# Reading an antibody interface on a Pseudomonas lipoprotein

The surface this antibody Fv covers is a patch of strands and loops on its target, a lipoprotein from Pseudomonas, where charged side chains lie among aromatic and aliphatic ones. All structures and outcomes described here are computed, and none is an experimental measurement.

Target sequence: MLKNIVAVIAFACAPAWAAKTPEPFTGIDYSGRYECNGKDSHIGAFKGVVDMQLNAKQSTGKYGAYSFILTLEDKSRYDGFAAATSDILAVYFAHTDPALKDYGIGVAQLVPTPEGKASFIKYYYGPEYEGGGHGMEHCVRS

Starting Fv: VH: QVQLVQSGAEVKKPGASVKVSCKASGYGSTKDVAHWVRQAPGQGLEWMGYIITNKGITKYNEKFKGKATMTSDTSASTAYMELSSLRSDDTAVYYCARILPESFGAFGYWGQGTTVTVSS VL: DIVMTQSPSTLSASVGDRVTITCKASQSVGLSLAWYQQKPGKAPKLLISDDFTLQSGVPSRFSGSGSGTEFTLTISSLQPDDFATYFCQQYLESPPTFGQGTKLEIK

HC and LC mark the binder's heavy and light chains, and residues without a prefix belong to the target. Numbering runs sequentially along each chain and follows no antibody scheme. Each variant is compared with the parent sequence, the best design up to that point.

## LC S94T

What does one extra methyl group do in CDR-L3?

Result: LC S94T is predicted to weaken binding. The serine rests against target A45, and a branched threonine may crowd that spot, but the variant has no reliable modelled pose to confirm this.

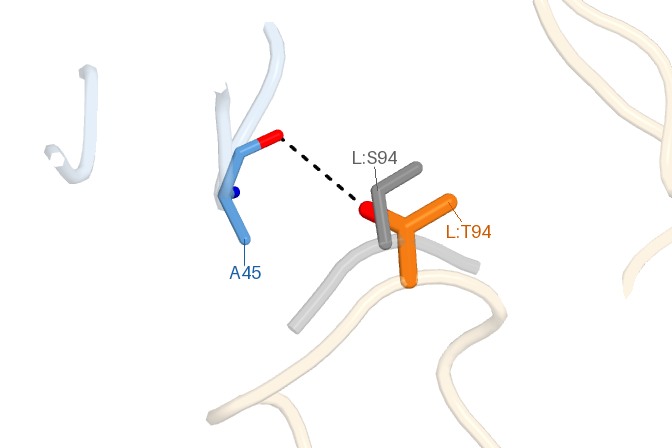
LC S94T beside target A45, with the old side chain gray, the new one orange and the target blue. The close-ups each come from a single predicted structure, whose polar contacts are dashed; the text counts only contacts that most of the models share.

## HC P101S

How does serine compare with proline in CDR-H3?

Result: HC P101S is predicted to be neutral. Proline only grazes target S41 and H134. Serine makes a backbone hydrogen bond to H134, and HC K55 gains a bond to target Y78, yet these bring no net advantage, so proline stays.

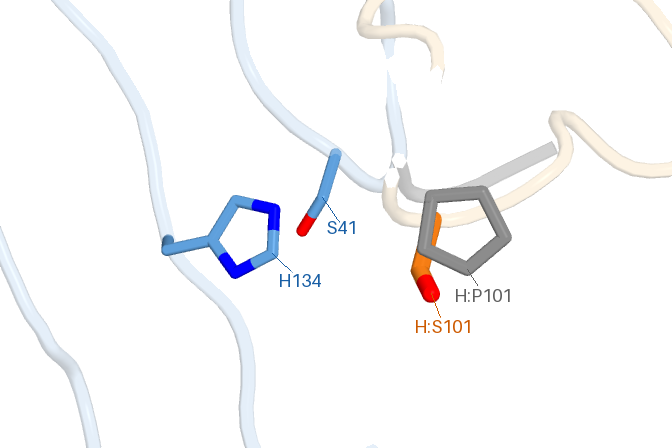
HC P101S with target S41 and H134.

## HC K55I

What happens when a CDR-H2 lysine becomes isoleucine?

Result: The HC K55I variant is less likely to bind, by the model. Lysine lies against target L100 and Y129 and hydrogen-bonds to the L100 backbone. The shorter isoleucine side chain cannot offer that bond, a plausible cause, although the variant's placement is uncertain.

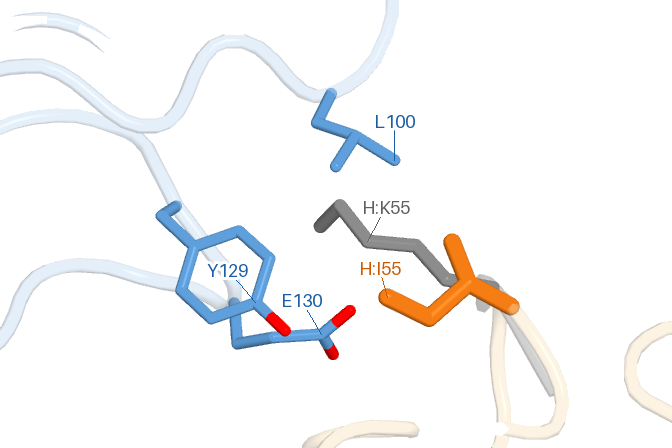
HC K55I with target L100, Y129 and E130.

## HC P101E/F104T

What if CDR-H3 gains an acid and trades a ring for threonine?

Result: HC P101E/F104T is predicted to leave binding about the same. Glutamate, like proline, hardly meets target S41 and H134. Phenylalanine contacts target K39, H134, G135 and M136, whereas threonine sits against K39 and D40. Gains and losses may cancel, and neither replacement is kept.

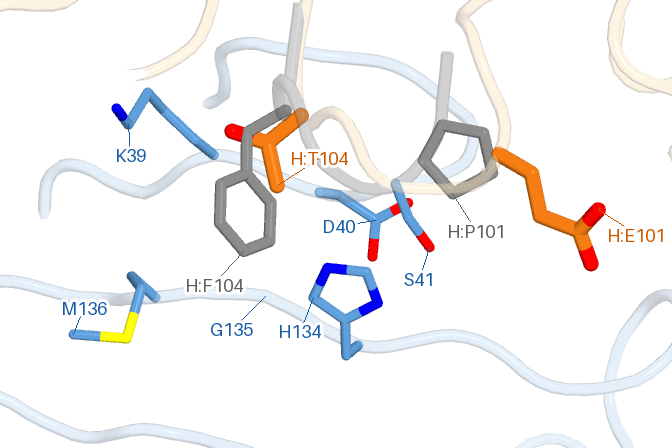
HC P101E/F104T with target K39 to S41 and H134 to M136.

## HC F104L

How does leucine fare in place of that phenylalanine?

Result: HC F104L is predicted to strengthen binding greatly and enters the parent sequence. Leucine keeps target K39, H134, G135 and M136 while adding D40 and S41. Elsewhere, HC D32 gains a hydrogen bond to target H42, and HC K55 loses its packing against Y129. A compact aliphatic side chain seems to fit between these two stretches of the target better than a flat ring.

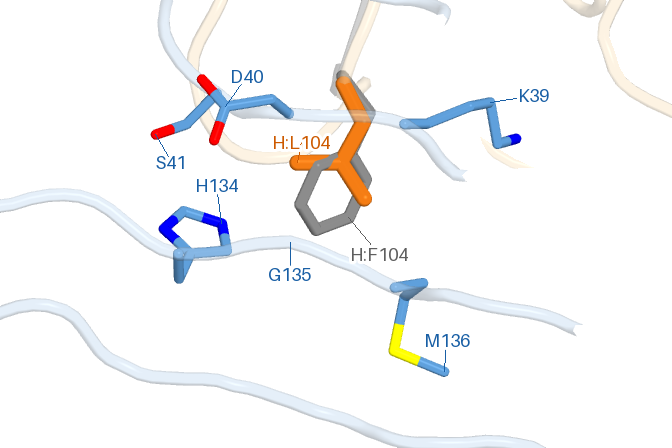
HC F104L with target K39 to S41 and H134 to M136.

## HC N54H

Does it matter whether this CDR-H2 position holds asparagine or histidine?

Result: The prediction for HC N54H is neutral, and asparagine remains. In the current parent sequence it only brushes target E130, as does histidine in the variant. The bond from HC D32 to target H42 disappears without evident cost.

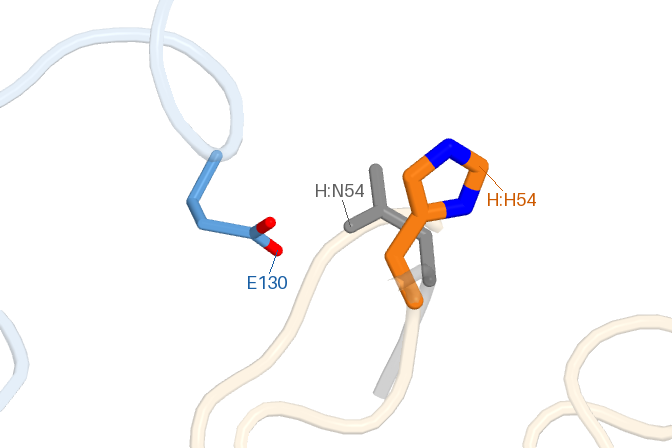
HC N54H beside target E130.

## HC H35I

What follows when a CDR-H1 histidine becomes isoleucine?

Result: HC H35I is predicted to be strongly deleterious. Histidine hydrogen-bonds to the backbone of target H42 and leans on I43. The variant cannot be placed with confidence, but a hydrocarbon side chain would presumably leave that backbone group without its partner.

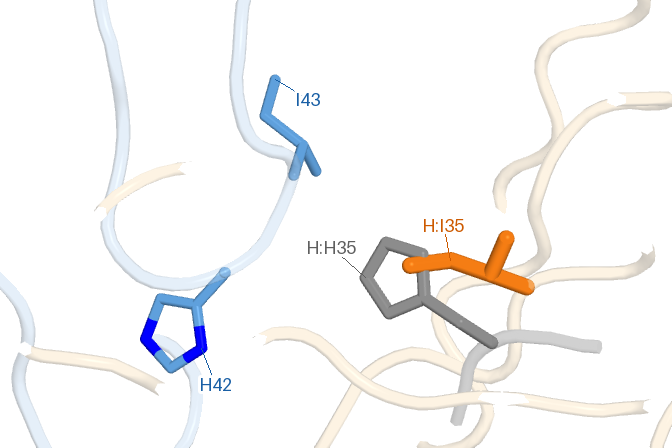
HC H35I with target H42 and I43.

## HC Y50L

And if a CDR-H2 tyrosine becomes leucine?

Result: With HC Y50L the Fv is about as likely to bind, by the model, so tyrosine stays. Both side chains press against target I43, suggesting that this contact calls for nonpolar surface and can do without a ring.

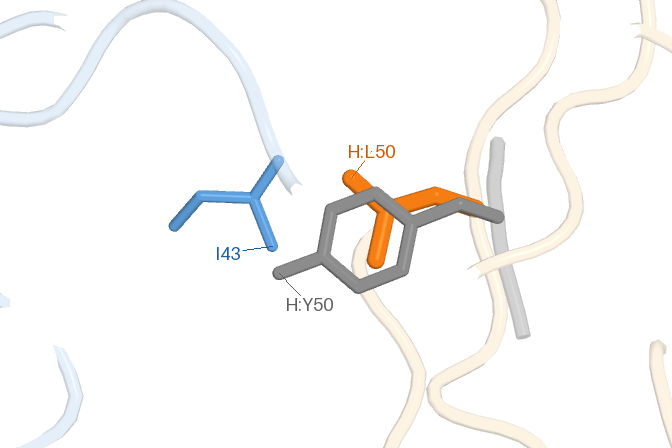
HC Y50L beside target I43.

## HC I52D

What does an acid do in place of a CDR-H2 isoleucine?

Result: HC I52D is predicted to be beneficial and is carried forward. Isoleucine rests on target E130, while aspartate contacts Y129 and hydrogen-bonds to it. HC N54 also settles against target Y129, and HC K55 gains a bond to Y78. These additions apparently outweigh any repulsion from having both HC D52 and HC D32 near the negative charge of target E130.

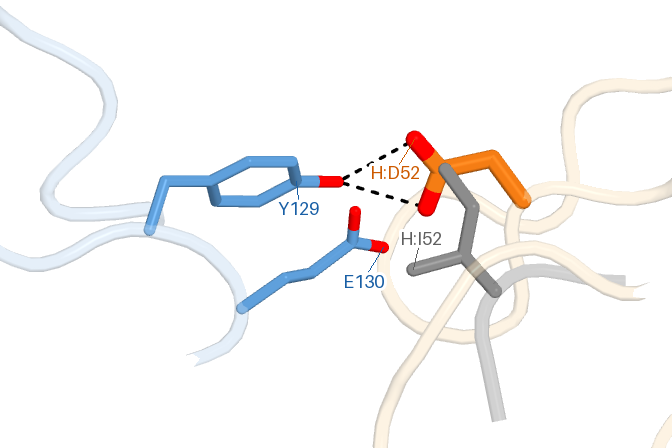
HC I52D with target Y129 and E130.

## HC E102P/LC E93R

What comes of replacing a glutamate in each CDR3?

Result: HC E102P/LC E93R is predicted to weaken binding sharply. The HC glutamate only skims target H134, and the LC glutamate A45, so their contacts do not explain the loss, and the variant gives no dependable pose. Proline may distort CDR-H3, or the shift in charge may matter, but the two effects cannot be separated.

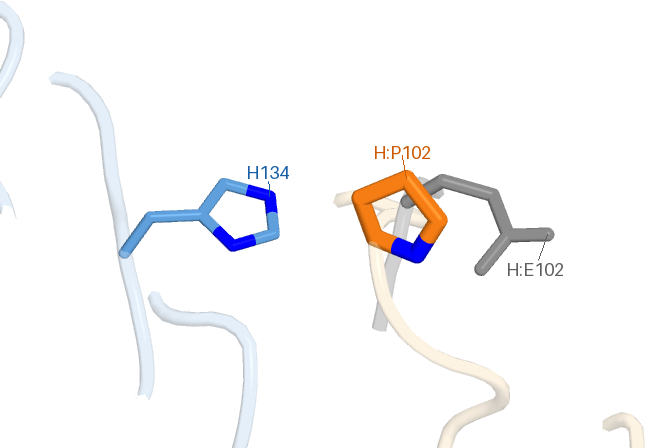
HC E102P near target H134, with the variant laid onto the earlier design's pose.

## HC L104F

With CDR-H2 now altered, how does phenylalanine fare back in CDR-H3?

Result: HC L104F makes the Fv far less likely to bind, by the model. Contact with target D40 and S41 is lost. HC D32 trades its bond to target H42 for a backbone bond to E130, which HC K31 now touches too. The preference for leucine thus holds in two backgrounds.

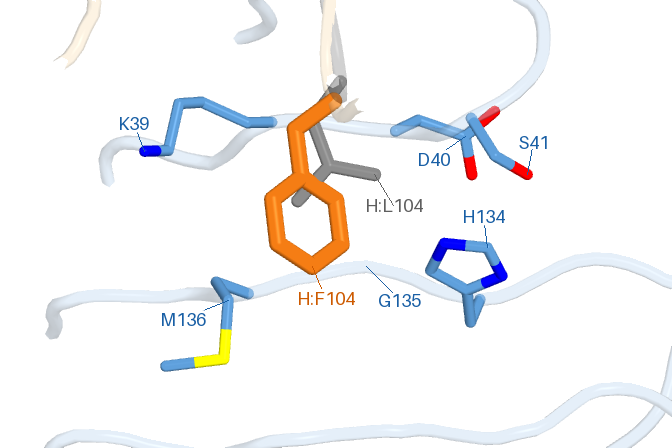
HC L104F with target K39 to S41 and H134 to M136.

## HC K55Y

How does tyrosine compare with lysine at HC position 55?

Result: HC K55Y is predicted to be neutral, and lysine is retained. In this parent sequence, lysine hydrogen-bonds to target Y78, lies along L100 and Y129, and forms a salt bridge with D102. Tyrosine keeps that packing, adds E130 and bonds to the L100 backbone, while neighbouring contacts rearrange. Both residues combine reach with a polar tip, which isoleucine lacks, and this may be why either serves.

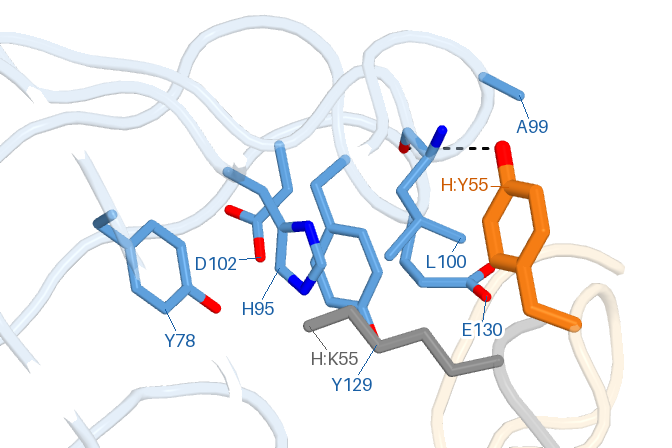
HC K55Y with target residues including Y78, L100, D102, Y129 and E130.

## HC D32Y/LC L92E

What if an acid leaves CDR-H1 and another appears in CDR-L3?

Result: HC D32Y/LC L92E is predicted to strengthen binding, and both replacements join the parent sequence. HC Y32 gives up the aspartate's bond to target H42 and scarcely touches E130, but it removes a like charge from that neighbourhood. Where LC L92 only grazes target K39 and A45, LC E92 forms a salt bridge with K39, although LC S32 loses its bond to that lysine. Both replacements plausibly improve charge matching, and neither can take the credit alone.

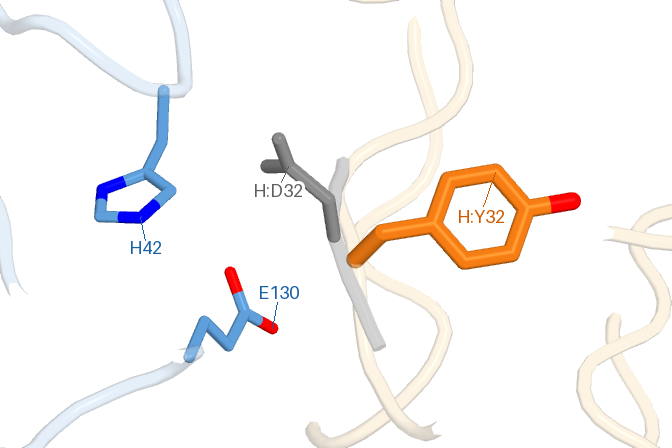
HC D32Y with target H42 and E130.

## HC K55L/LC S32Y

What do a leucine in CDR-H2 and a tyrosine in CDR-L1 do together?

Result: The pair HC K55L/LC S32Y is predicted to be highly deleterious. Leucine still contacts target L100 and Y129 but loses the bond to Y78 and the salt bridge with D102. LC Y32 presses on target K39, which the serine hardly reaches, and LC E92 gains packing and a backbone bond there. Losing the polar tip at HC position 55 would fit the earlier variants, though the bulky tyrosine may also contribute.

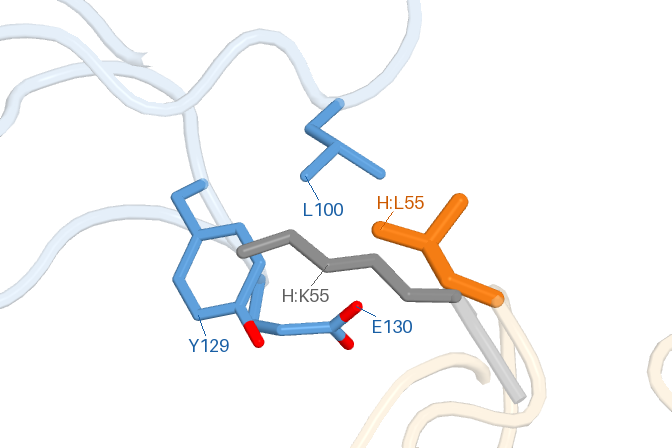
HC K55L with target L100, Y129 and E130, the old binder laid onto the new pose.

## HC S103G/L104I

How does CDR-H3 respond to glycine followed by an isomer of leucine?

Result: HC S103G/L104I is predicted to weaken binding. Glycine, like serine, makes only glancing contact with target S41 and H134. Isoleucine holds target K39, D40, S41 and H134 but loses G135 and M136, while LC Y91 gains contact with K39. The different branching may spoil the fit, or glycine may loosen the loop.

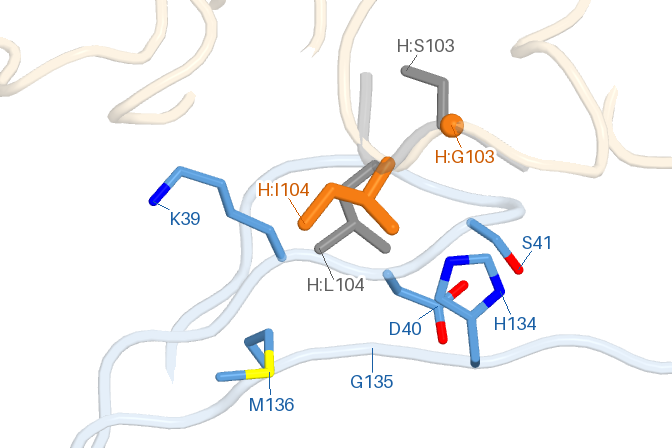
HC S103G/L104I with target K39 to S41 and H134 to M136.

## HC D52W

What happens when the CDR-H2 aspartate becomes tryptophan?

Result: By the model, the HC D52W variant is less likely to bind. Tryptophan spreads across target I43, D102 and Y129 and removes the like charge near E130, while HC Y27 and HC K31 gain contacts with target G131 and Y129, respectively. However, the aspartate's hydrogen bond to Y129 is gone, as is the packing of HC K55 on that ring. A well-placed polar group appears to be worth more here than added bulk.

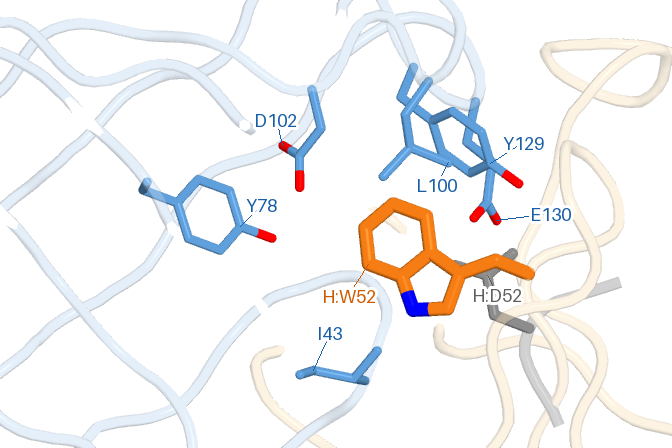
HC D52W with target I43, Y78, L100, D102, Y129 and E130.

## The resulting design

The best design overall carries HC D32Y/I52D/F104L and LC L92E. By the model, it is far more likely to bind than the starting Fv, and its interface is predicted with confidence.

Final Fv: VH: QVQLVQSGAEVKKPGASVKVSCKASGYGSTKYVAHWVRQAPGQGLEWMGYIDTNKGITKYNEKFKGKATMTSDTSASTAYMELSSLRSDDTAVYYCARILPESLGAFGYWGQGTTVTVSS VL: DIVMTQSPSTLSASVGDRVTITCKASQSVGLSLAWYQQKPGKAPKLLISDDFTLQSGVPSRFSGSGSGTEFTLTISSLQPDDFATYFCQQYEESPPTFGQGTKLEIK

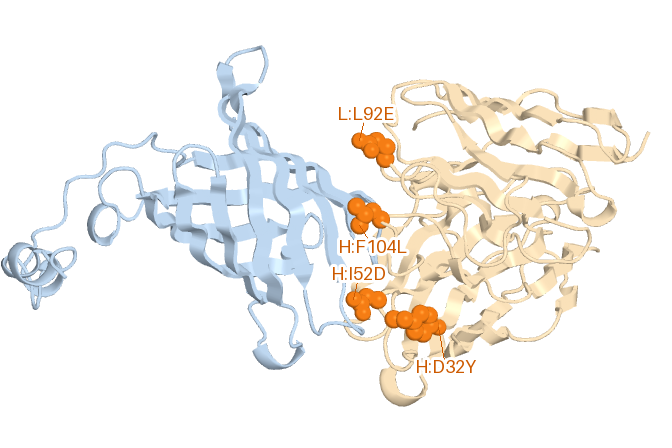
The whole final complex, with the target pale blue, the binder pale orange and side chains that differ from the start as orange spheres.

## What does this target want from a binder?

The predictions most clearly favor leucine at HC position 104, spanning target K39 to S41 and H134 to M136. They also favor histidine at HC position 35, bonded to the backbone of target H42. Beside it, target I43 is covered by HC V33, HC I99 and HC position 50, where tyrosine or leucine serves.

Around target Y129, the model prefers a small hydrogen-bonding aspartate at HC position 52 and a long side chain with a polar tip, lysine or tyrosine, at HC position 55. Modelled salt bridges join HC K55 to target D102, HC K59 to E73 and LC E92 to K39, although LC E92 is tested only together with the uncharged HC Y32.

The predictions argue against phenylalanine at HC position 104, isoleucine at HC positions 35, 52 and 55, tryptophan at HC position 52 and threonine at LC position 94. HC E102P/LC E93R, HC K55L/LC S32Y and HC S103G/L104I are disfavored as pairs. Across this surface, the model favors side chains matched in shape and polarity to their neighbours, and extra contact alone does not ensure a predicted gain.